Target, a cupin type-2 domain-containing protein from Actinomycetes: MVAESSEHVDYVRADAQPPRLWRHEDLAQEYPGQRGRWIIPPDPRGWSGILLAEWELTKAGWEDVHPQDETNYVLDGELHVETGGSTVIARKGDSVQVVAGQIGRYWAPRYARMLTVQGPNPTGIEAPPGTHWDIETDGS

Starting minibinder, 67 residues: GMKINWKKVAAMLFDNDAREEGATDEEVERAKRKVREFAKGRKMTYADRVELFNLVDELVEEIKAKK

Predicted complex (target, then binder):
């Protein structure tokens, strides 16, 4: 058998890679009103591509900052995102990006479920712990 | 936002990669035991995390070598 070489095309791999299947797992509770699961996890040695995770907020909020961009695609509900002194409300089908090194505040007065895509983080540096808070029910 | 539980993430990565290589349940459980023993009592400093993920890669390579 004569294998065709891909070496004359700069970005084409010289070796075959199988598809990588990342299996479903149920969301796990991280805090009251905040659940999540990893899909493509971070690597502490660094990652040049993305991490991928699913997370949700129910009458709760989250704040963090990290060395990688974070883009949230809203699967359901309404996500409020504040960064750089501005706030937007993202709904199903919307995406919102918080750039690397900038504080992001995310909250759902009712409910939001997101697919989060983050990266790159070539050094693998872990961000400081984020901050969770509860949102009071009483729009009283 | 999610906390990173590095022990859980490493186990998830191993399980995913090992099953892709056709590992049996016995091979997966044996290797997970090695991961658990490595992680036992560790605080998951940066060095610990690097060693843990290197161990995961080594265990996957052992499975590949048997195929």
């Amino acid at each position: 058998m004569v294998a065709e070489s891909s070496e004359h095309v700069d970005y084409v791999r010289a070796d075959a890679q199988p598809p990588r299947l990342w299996r479903h797992e149920d969301l796990a509770q991280e805090y009251p009103g905040q659940r999540g699961r990893w899909i493509i996890p971070p690597d502490p040695r660094g990652w040049s591509g993305i991490l991928l995770a699913e997370w949700e907020l129910t009458k709760a909020g989250w704040e963090d900052v990290h060395p990688q961009d974070e883009t949230n695609y809203v699967l359901d509900g309404e996500l409020h995102v504040e960064t750089g002194g501005s706030t937007v409300i993202a709904r199903k089908g919307d995406s919102v990006q918080v750039v690397a090194g900038q504080i992001g505040r995310y909250w759902a007065p009712r409910y939001a479920r997101m697919l989060t895509v983050q990266g790159p983080n070539p050094t693998g540096i872990e961000a400081p712990p984020g901050t969770h808070w509860d949102i009071e029910t009483d729009g009283s | 936002g999610m906390k990173i539980n590095w022990k859980k993430v490493a186990a998830m990565l191993f399980d995913n990669d090992a099953r892709e290589e056709g590992a049996t349940d016995e091979e997966v459980e044996r290797a997970k035991r090695k991961v658990r023993e490595f992680a036992k009592g560790r605080k998951m400093t940066y060095a610990d995390r690097v060693e843990l993920f290197n161990l995961v890669d080594e265990l996957v390579e052992e499975i590949k070598a048997k195929k």

The site on the target combined strand residues, including Gly36 to Ile39, with loops carrying Arg20 to Arg23, Pro41 to Arg45 and Glu126. The binder's N-terminal loop lay against the strands, its first helix covered the target's Trp22, Trp38 and Pro41, and its third helix faced the loop ending in Arg45. Every structure and binding effect described here was computed, and none was measured. The starting design served as the first baseline.

The first variant changed the binder's Gly1 to Val and Asp57 to Trp, and was expected to hurt binding. Gly1 had made a backbone hydrogen bond to the target's Gln34, and Asp57, in the third helix, a salt bridge with Arg45. Tryptophan cannot supply that charge, but no reliable pose emerged, and either replacement could have been responsible.

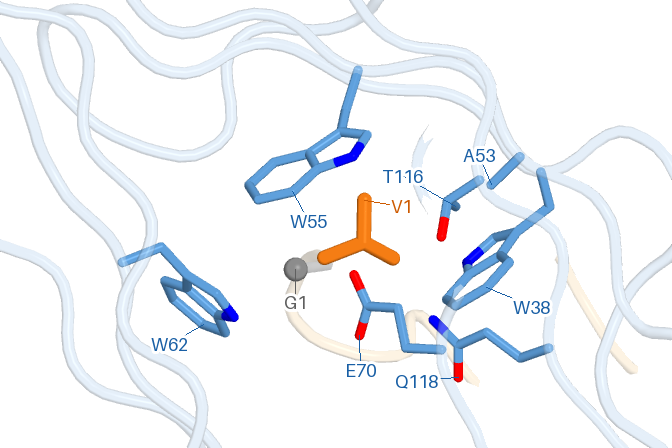
Gly1 to Val with target Trp38, Trp55 and Trp62; in the close-ups the old side chain is gray, the new one orange and the target blue. Here and below, any dashes link polar atoms that lie close in one sampled model; the discussion ignores those that don't recur across predictions.

Replacing Met2 with Ile, in the N-terminal loop, made no appreciable predicted difference. Isoleucine kept methionine's packing on the target's Gly36, Arg37 and Trp38 and added Ala53 and Trp55, while binder Lys3 gained a backbone hydrogen bond to Trp38. These extra contacts brought no evident benefit, and Met2 stayed.

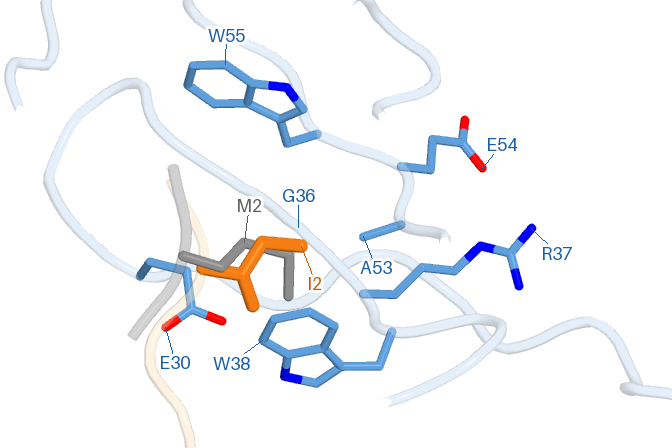
Met2 to Ile with target Gly36, Arg37, Trp38, Ala53 and Trp55.

Lys3 to Ser, paired with Glu20 to Val in the first helix, was expected to hurt badly. Lys3 had only grazed the target's Glu30, Tyr31 and Trp38, and Glu20 had hardly reached Pro19. The variant could not be placed with confidence, and such faint original contacts did not explain so large a loss.

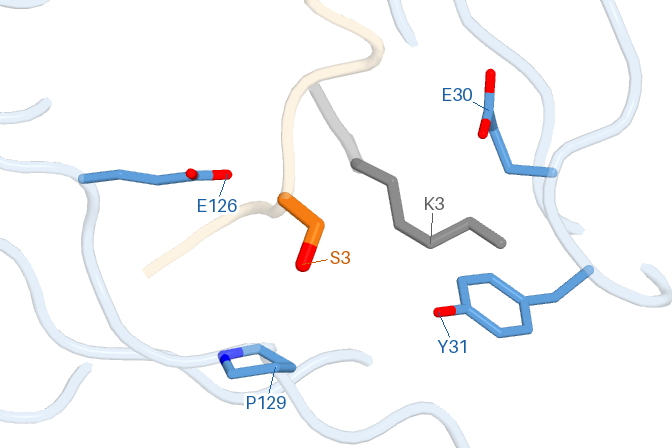
Lys3 to Ser with target Glu30 and Tyr31, the variant laid onto the earlier design's pose.

With Lys3 changed to Ile and Asp57 to Glu, predicted binding fell. The pose was uncertain. Glutamate retains the charge that paired with the target's Arg45, though its extra length could have misaligned the salt bridge; the branched loop residue might equally have been the cause.

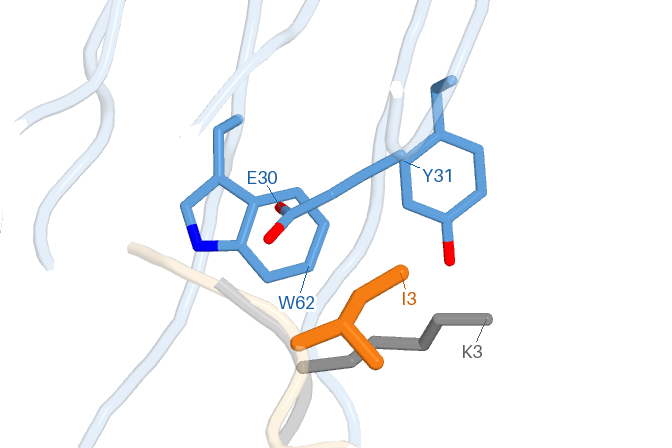
Lys3 to Ile with target Glu30, Tyr31 and Trp62.

Ile4 to Tyr together with Phe53 to Leu was also expected to hurt. Ile4, in the loop, had packed on the target's Trp38, Pro42 and Glu126, and Phe53, in the third helix, on Asp43, Pro44 and Arg45. Two packing groups changed shape at once, and no dependable model separated their effects.

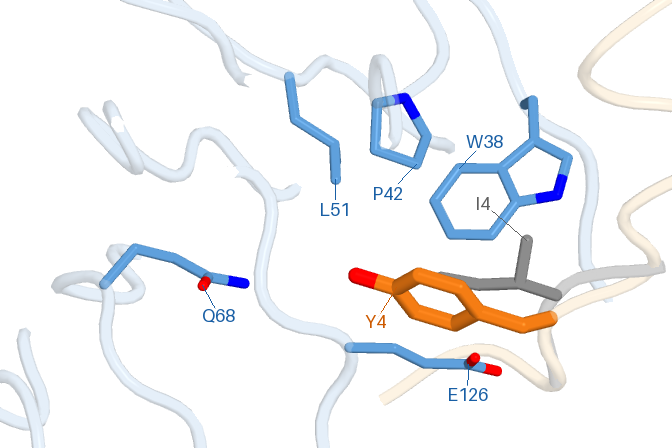
Ile4 to Tyr with target Trp38, Pro42 and Glu126.

Combining Lys3 to Val with Glu20 to Val left predicted binding about level, and the baseline stood. Val3 packed on the target's Tyr31 and made backbone hydrogen bonds to Glu30 and Trp38, and binder Met2 reached Ala53. Val20 had no lasting contact. This variant differed from the serine one only at position 3, so valine suited that spot much better than serine, perhaps because it favors an extended backbone.

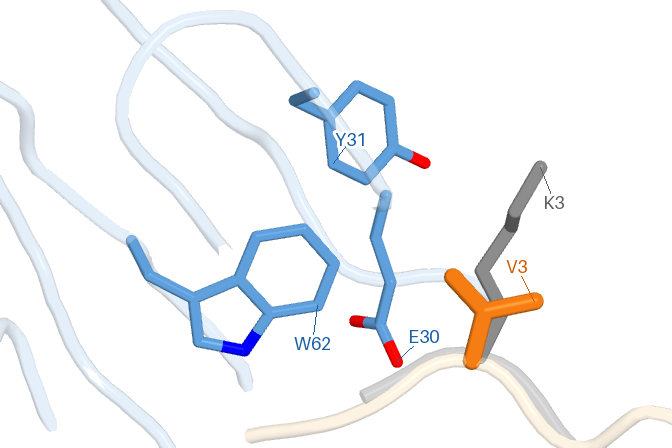
Lys3 to Val with target Glu30, Tyr31 and Trp62.

On its own, Phe53 to Asn was expected to hurt. The phenyl ring had offered a broad face to the target's Asp43, Pro44 and Arg45, and aromatic rings stack well against proline and arginine. A small amide probably could not cover that surface, although the new pose was too uncertain to show it.

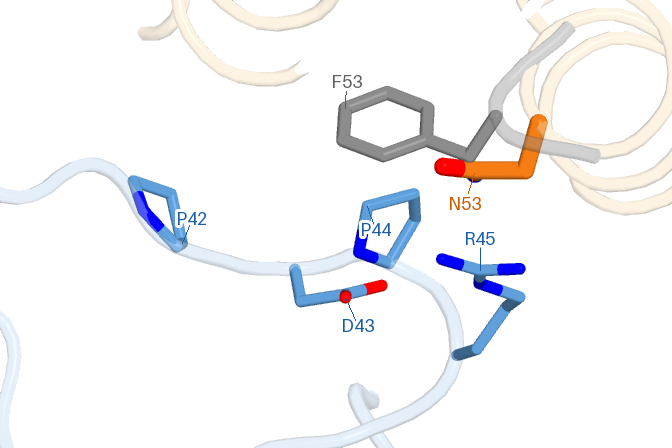
Phe53 to Asn with target Asp43, Pro44 and Arg45.

Met2 to Phe came out roughly neutral in the prediction and was not kept. The ring preserved the contacts with the target's Gly36 to Trp38 and extended to Glu30, Ala53 and Trp55. As with isoleucine, touching more residues gave no advantage, suggesting that this position accepted hydrophobic side chains of quite different shapes.

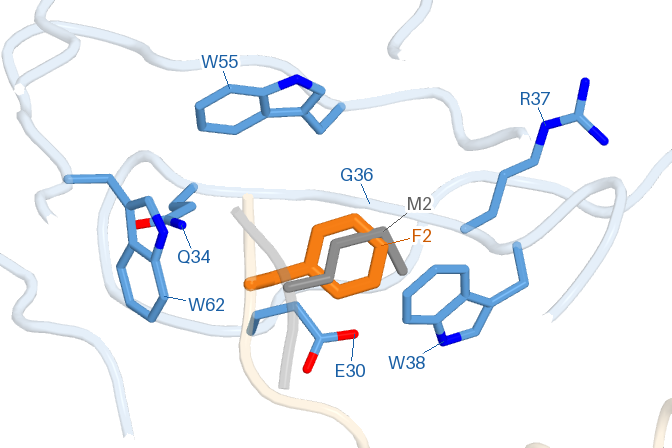
Met2 to Phe with target Glu30, Gly36, Arg37, Trp38 and Trp55.

The pair Met12 to Ser and Val50 to Asp was expected to hurt severely. Met12, in the first helix, had nestled among the target's Trp22, Trp38, Ile39 and Pro41, while Val50, in the third, rested on Arg45. No credible pose resulted. Serine would leave that hydrophobic patch largely uncovered and aspartate would put charge at a packing position, so both were plausible causes.

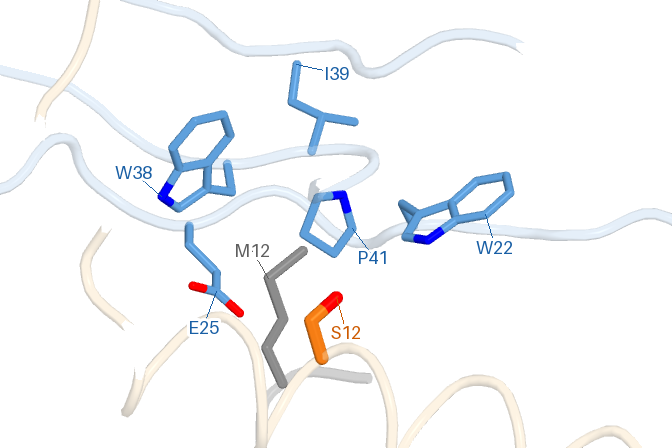
Met12 to Ser with target Trp22, Trp38, Ile39 and Pro41.

Changing Trp6 to Tyr in the first helix and Asn54 to Ser in the third lowered predicted binding. Tyr6 still hydrogen-bonded to the target's Glu126 but lost tryptophan's packing on Pro42 and Pro44. Ser54 only brushed Arg45, to which asparagine had hydrogen-bonded. Elsewhere, binder Met2 gained Trp55 and Met12 lost Trp22. Both smaller side chains gave up contacts, and either may have contributed.

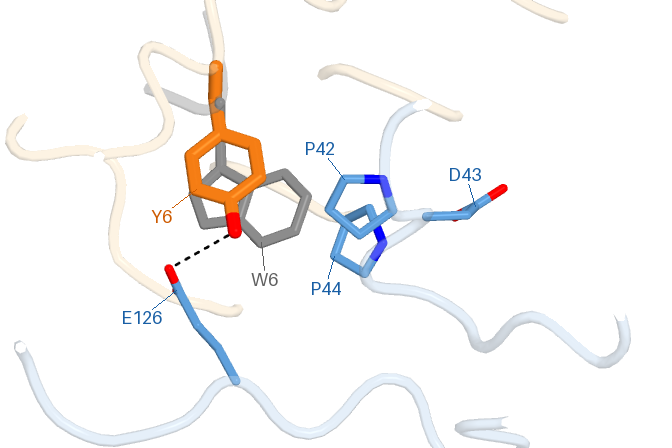
Trp6 to Tyr with target Pro42, Pro44 and Glu126.

Glu20 to Ala was expected neither to help nor to hurt, and was set aside. Alanine skimmed the target's Pro18 and Pro19, and binder Asn16 lost its hydrogen bond to the Leu21 backbone. The glutamate had apparently been contributing little.

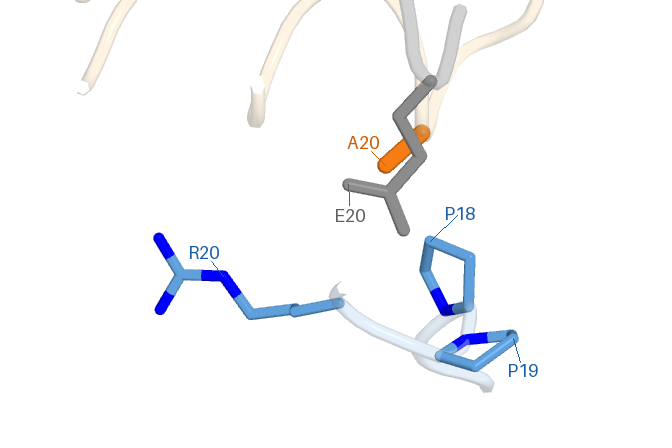
Glu20 to Ala with target Pro18, Pro19 and Arg20.

Leu13 to Asn, in the first helix, likewise left the prediction and the baseline unchanged. Leucine had packed on the target's Trp22, whereas asparagine made only glancing contact with Trp22 and Pro41. Binder Met12 also lost Trp22, so close packing on that ring seemed dispensable here.

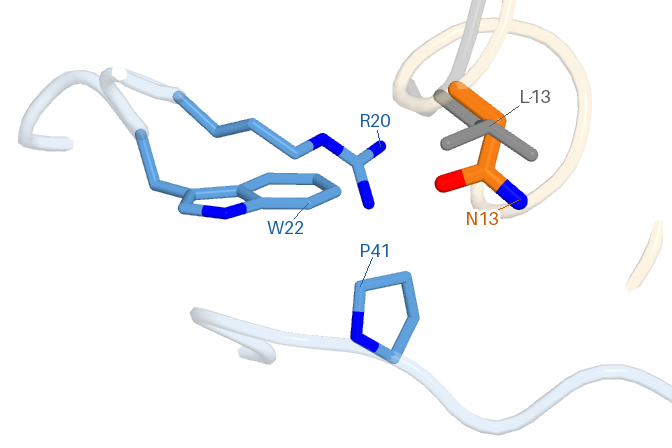
Leu13 to Asn with target Trp22 and Pro41.

Ile4 to Val with Phe53 to Leu was expected to hurt, and yielded no trustworthy pose. Both replacements stayed hydrophobic but shrank, which may have loosened packing on the target's Trp38 and Pro42, on the Asp43 to Arg45 stretch, or on both.

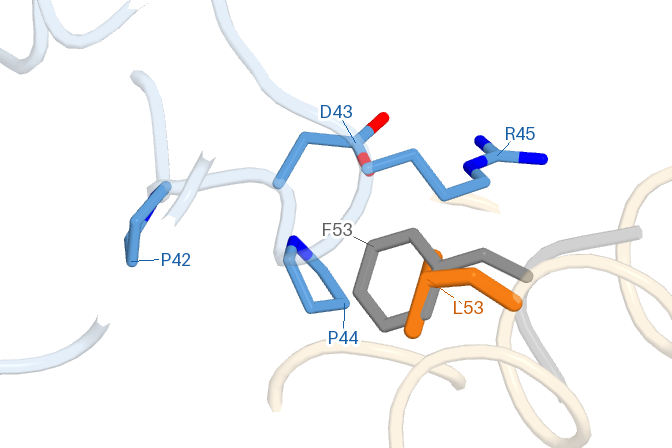
Phe53 to Leu with target Asp43, Pro44 and Arg45.

Glu20 to Asn was expected to help greatly, and this variant became the baseline. Where glutamate had scarcely met the target's Pro19, asparagine hydrogen-bonded to the Leu21 backbone and to Arg23. The backbone of binder Asn16 gained a hydrogen bond to Arg23 as well. A short amide can both donate and accept hydrogen bonds, which probably let it fasten the helix to this loop in a way alanine and valine could not.

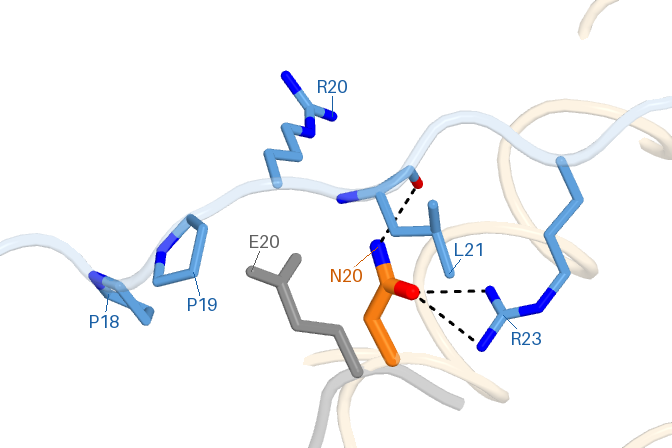
Glu20 to Asn with target Pro19, Leu21 and Arg23.

Against that baseline, Asn20 to Lys was expected to hurt heavily. Lysine packed on the target's Pro18 and lost the hydrogen bonds to Leu21 and Arg23. Binder Ile4 picked up Glu126, but Met12 lost Pro41, Leu13 lost Trp22, and the Asn16 backbone let go of Arg23. A long, positive side chain seemed a poor substitute beside this arginine-bearing loop, with effects spreading along the helix.

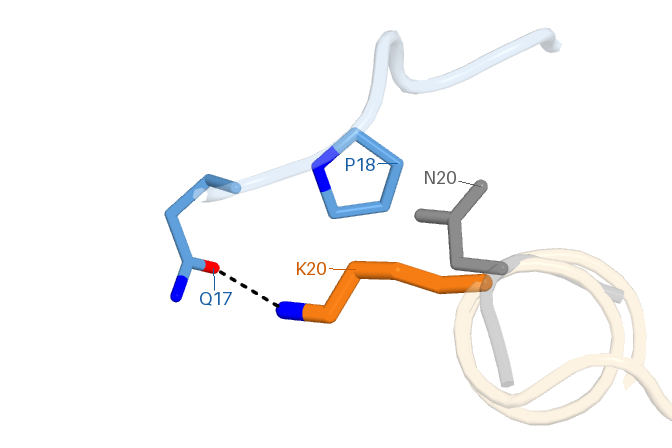
Asn20 to Lys with target Gln17 and Pro18, the old binder laid onto the new pose.

A steep predicted drop followed Lys3 to Gln combined with Asn20 to Leu. The complex could not be modelled reliably. Leucine resembles asparagine in size but cannot make its side-chain hydrogen bonds to the target's Leu21 and Arg23, a likely cost, though glutamine's share remained unknown.

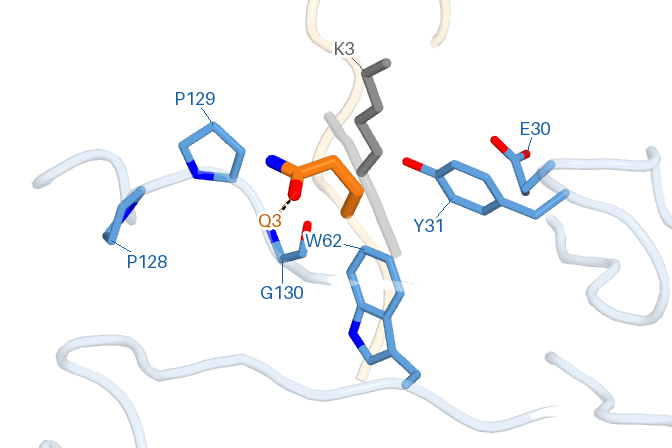
Lys3 to Gln with target Glu30, Tyr31 and Trp62.

Ile4 to Gln alongside Phe53 to Leu was expected to hurt considerably, again without a settled pose. Glutamine made polar a position that had packed on the target's Trp38 and Pro42, and leucine removed the ring from Pro44 and Arg45. Leu53 had now accompanied three different residues at position 4, always with a predicted loss, making it a suspect, though it was never tested alone.

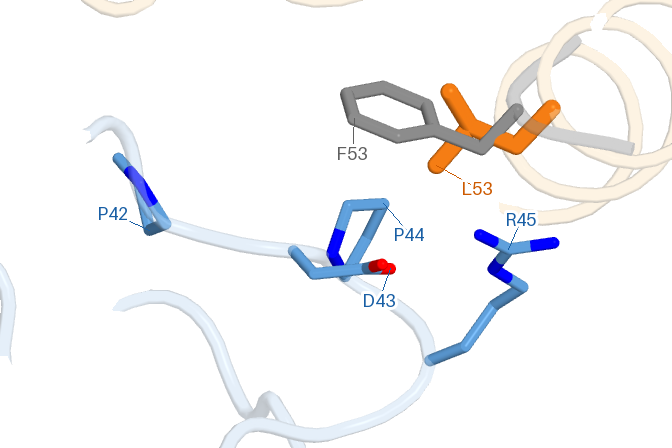
Phe53 to Leu with target Pro42, Asp43, Pro44 and Arg45.

For Leu13 to Tyr, the expectation was that it would hurt. Tyrosine kept the target's Trp22, added packing on Pro41 and Pro42, and hydrogen-bonded to the Pro41 backbone. Other gains included a salt bridge from binder Lys8 to the target's Glu25. However, binder Val9 lost Trp38, and Asn16 lost its hydrogen bonds with Arg23. The bulky ring may have shifted the helix, trading valuable contacts for less useful ones.

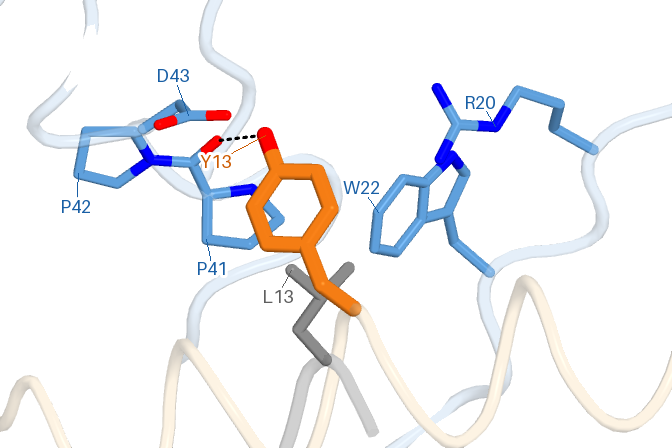
Leu13 to Tyr with target Trp22, Pro41 and Pro42.

Lys3 to Arg together with Arg49 to Lys was expected to help, and both replacements entered the baseline. Arg3 packed on the target's Tyr31, which lysine had only grazed. Lys49, in the third helix, kept arginine's packing on Pro44 and its salt bridge with Glu126. Arginine's flat guanidinium group suits an aromatic neighbor, but neither replacement was tested separately, so the credit belonged to the pair.

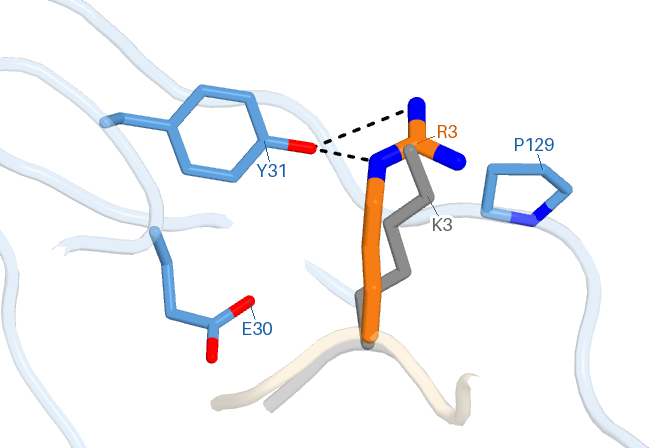
Lys3 to Arg with target Glu30, Tyr31 and Pro129.

The best design overall thus carried Arg3, Asn20 and Lys49. It had a confidently modelled interface and was expected to bind far better than the start.

Final sequence: GMRINWKKVAAMLFDNDARNEGATDEEVERAKRKVREFAKGRKMTYADKVELFNLVDELVEEIKAKK

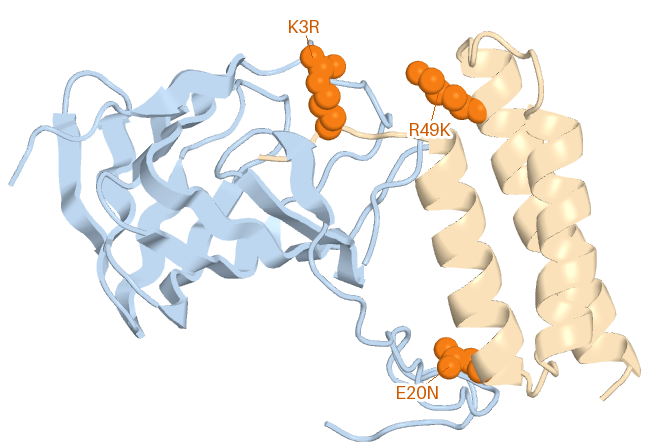
The whole final complex, with the target pale blue, the binder pale orange and the side chains that differ from the start as orange spheres.

For this target, the predictions most clearly favored a short amide at binder position 20, working with Asn16 to hydrogen-bond to the target's Leu21 and Arg23. They also favored the aromatic Phe53 over the Asp43 to Arg45 loop. On evidence from paired replacements only, they supported keeping hydrophobic Ile4 and Met12 against the target's Trp38 and nearby prolines, Trp6 across Pro42, Pro44 and Glu126, and Val50, Asn54 and Asp57 around Arg45. The preferred combination at binder positions 3 and 49 was arginine beside the target's Tyr31 and lysine pairing with Glu126.

Binder position 2 tolerated varied hydrophobic residues, and position 13 accepted leucine or asparagine. The predictions argued against tyrosine at 13, lysine at 20, asparagine at 53 and, at least alongside Val20, serine at 3. Added contacts were no guarantee of better predicted binding, particularly when the hydrogen bonds to the target's Arg23 were lost in exchange.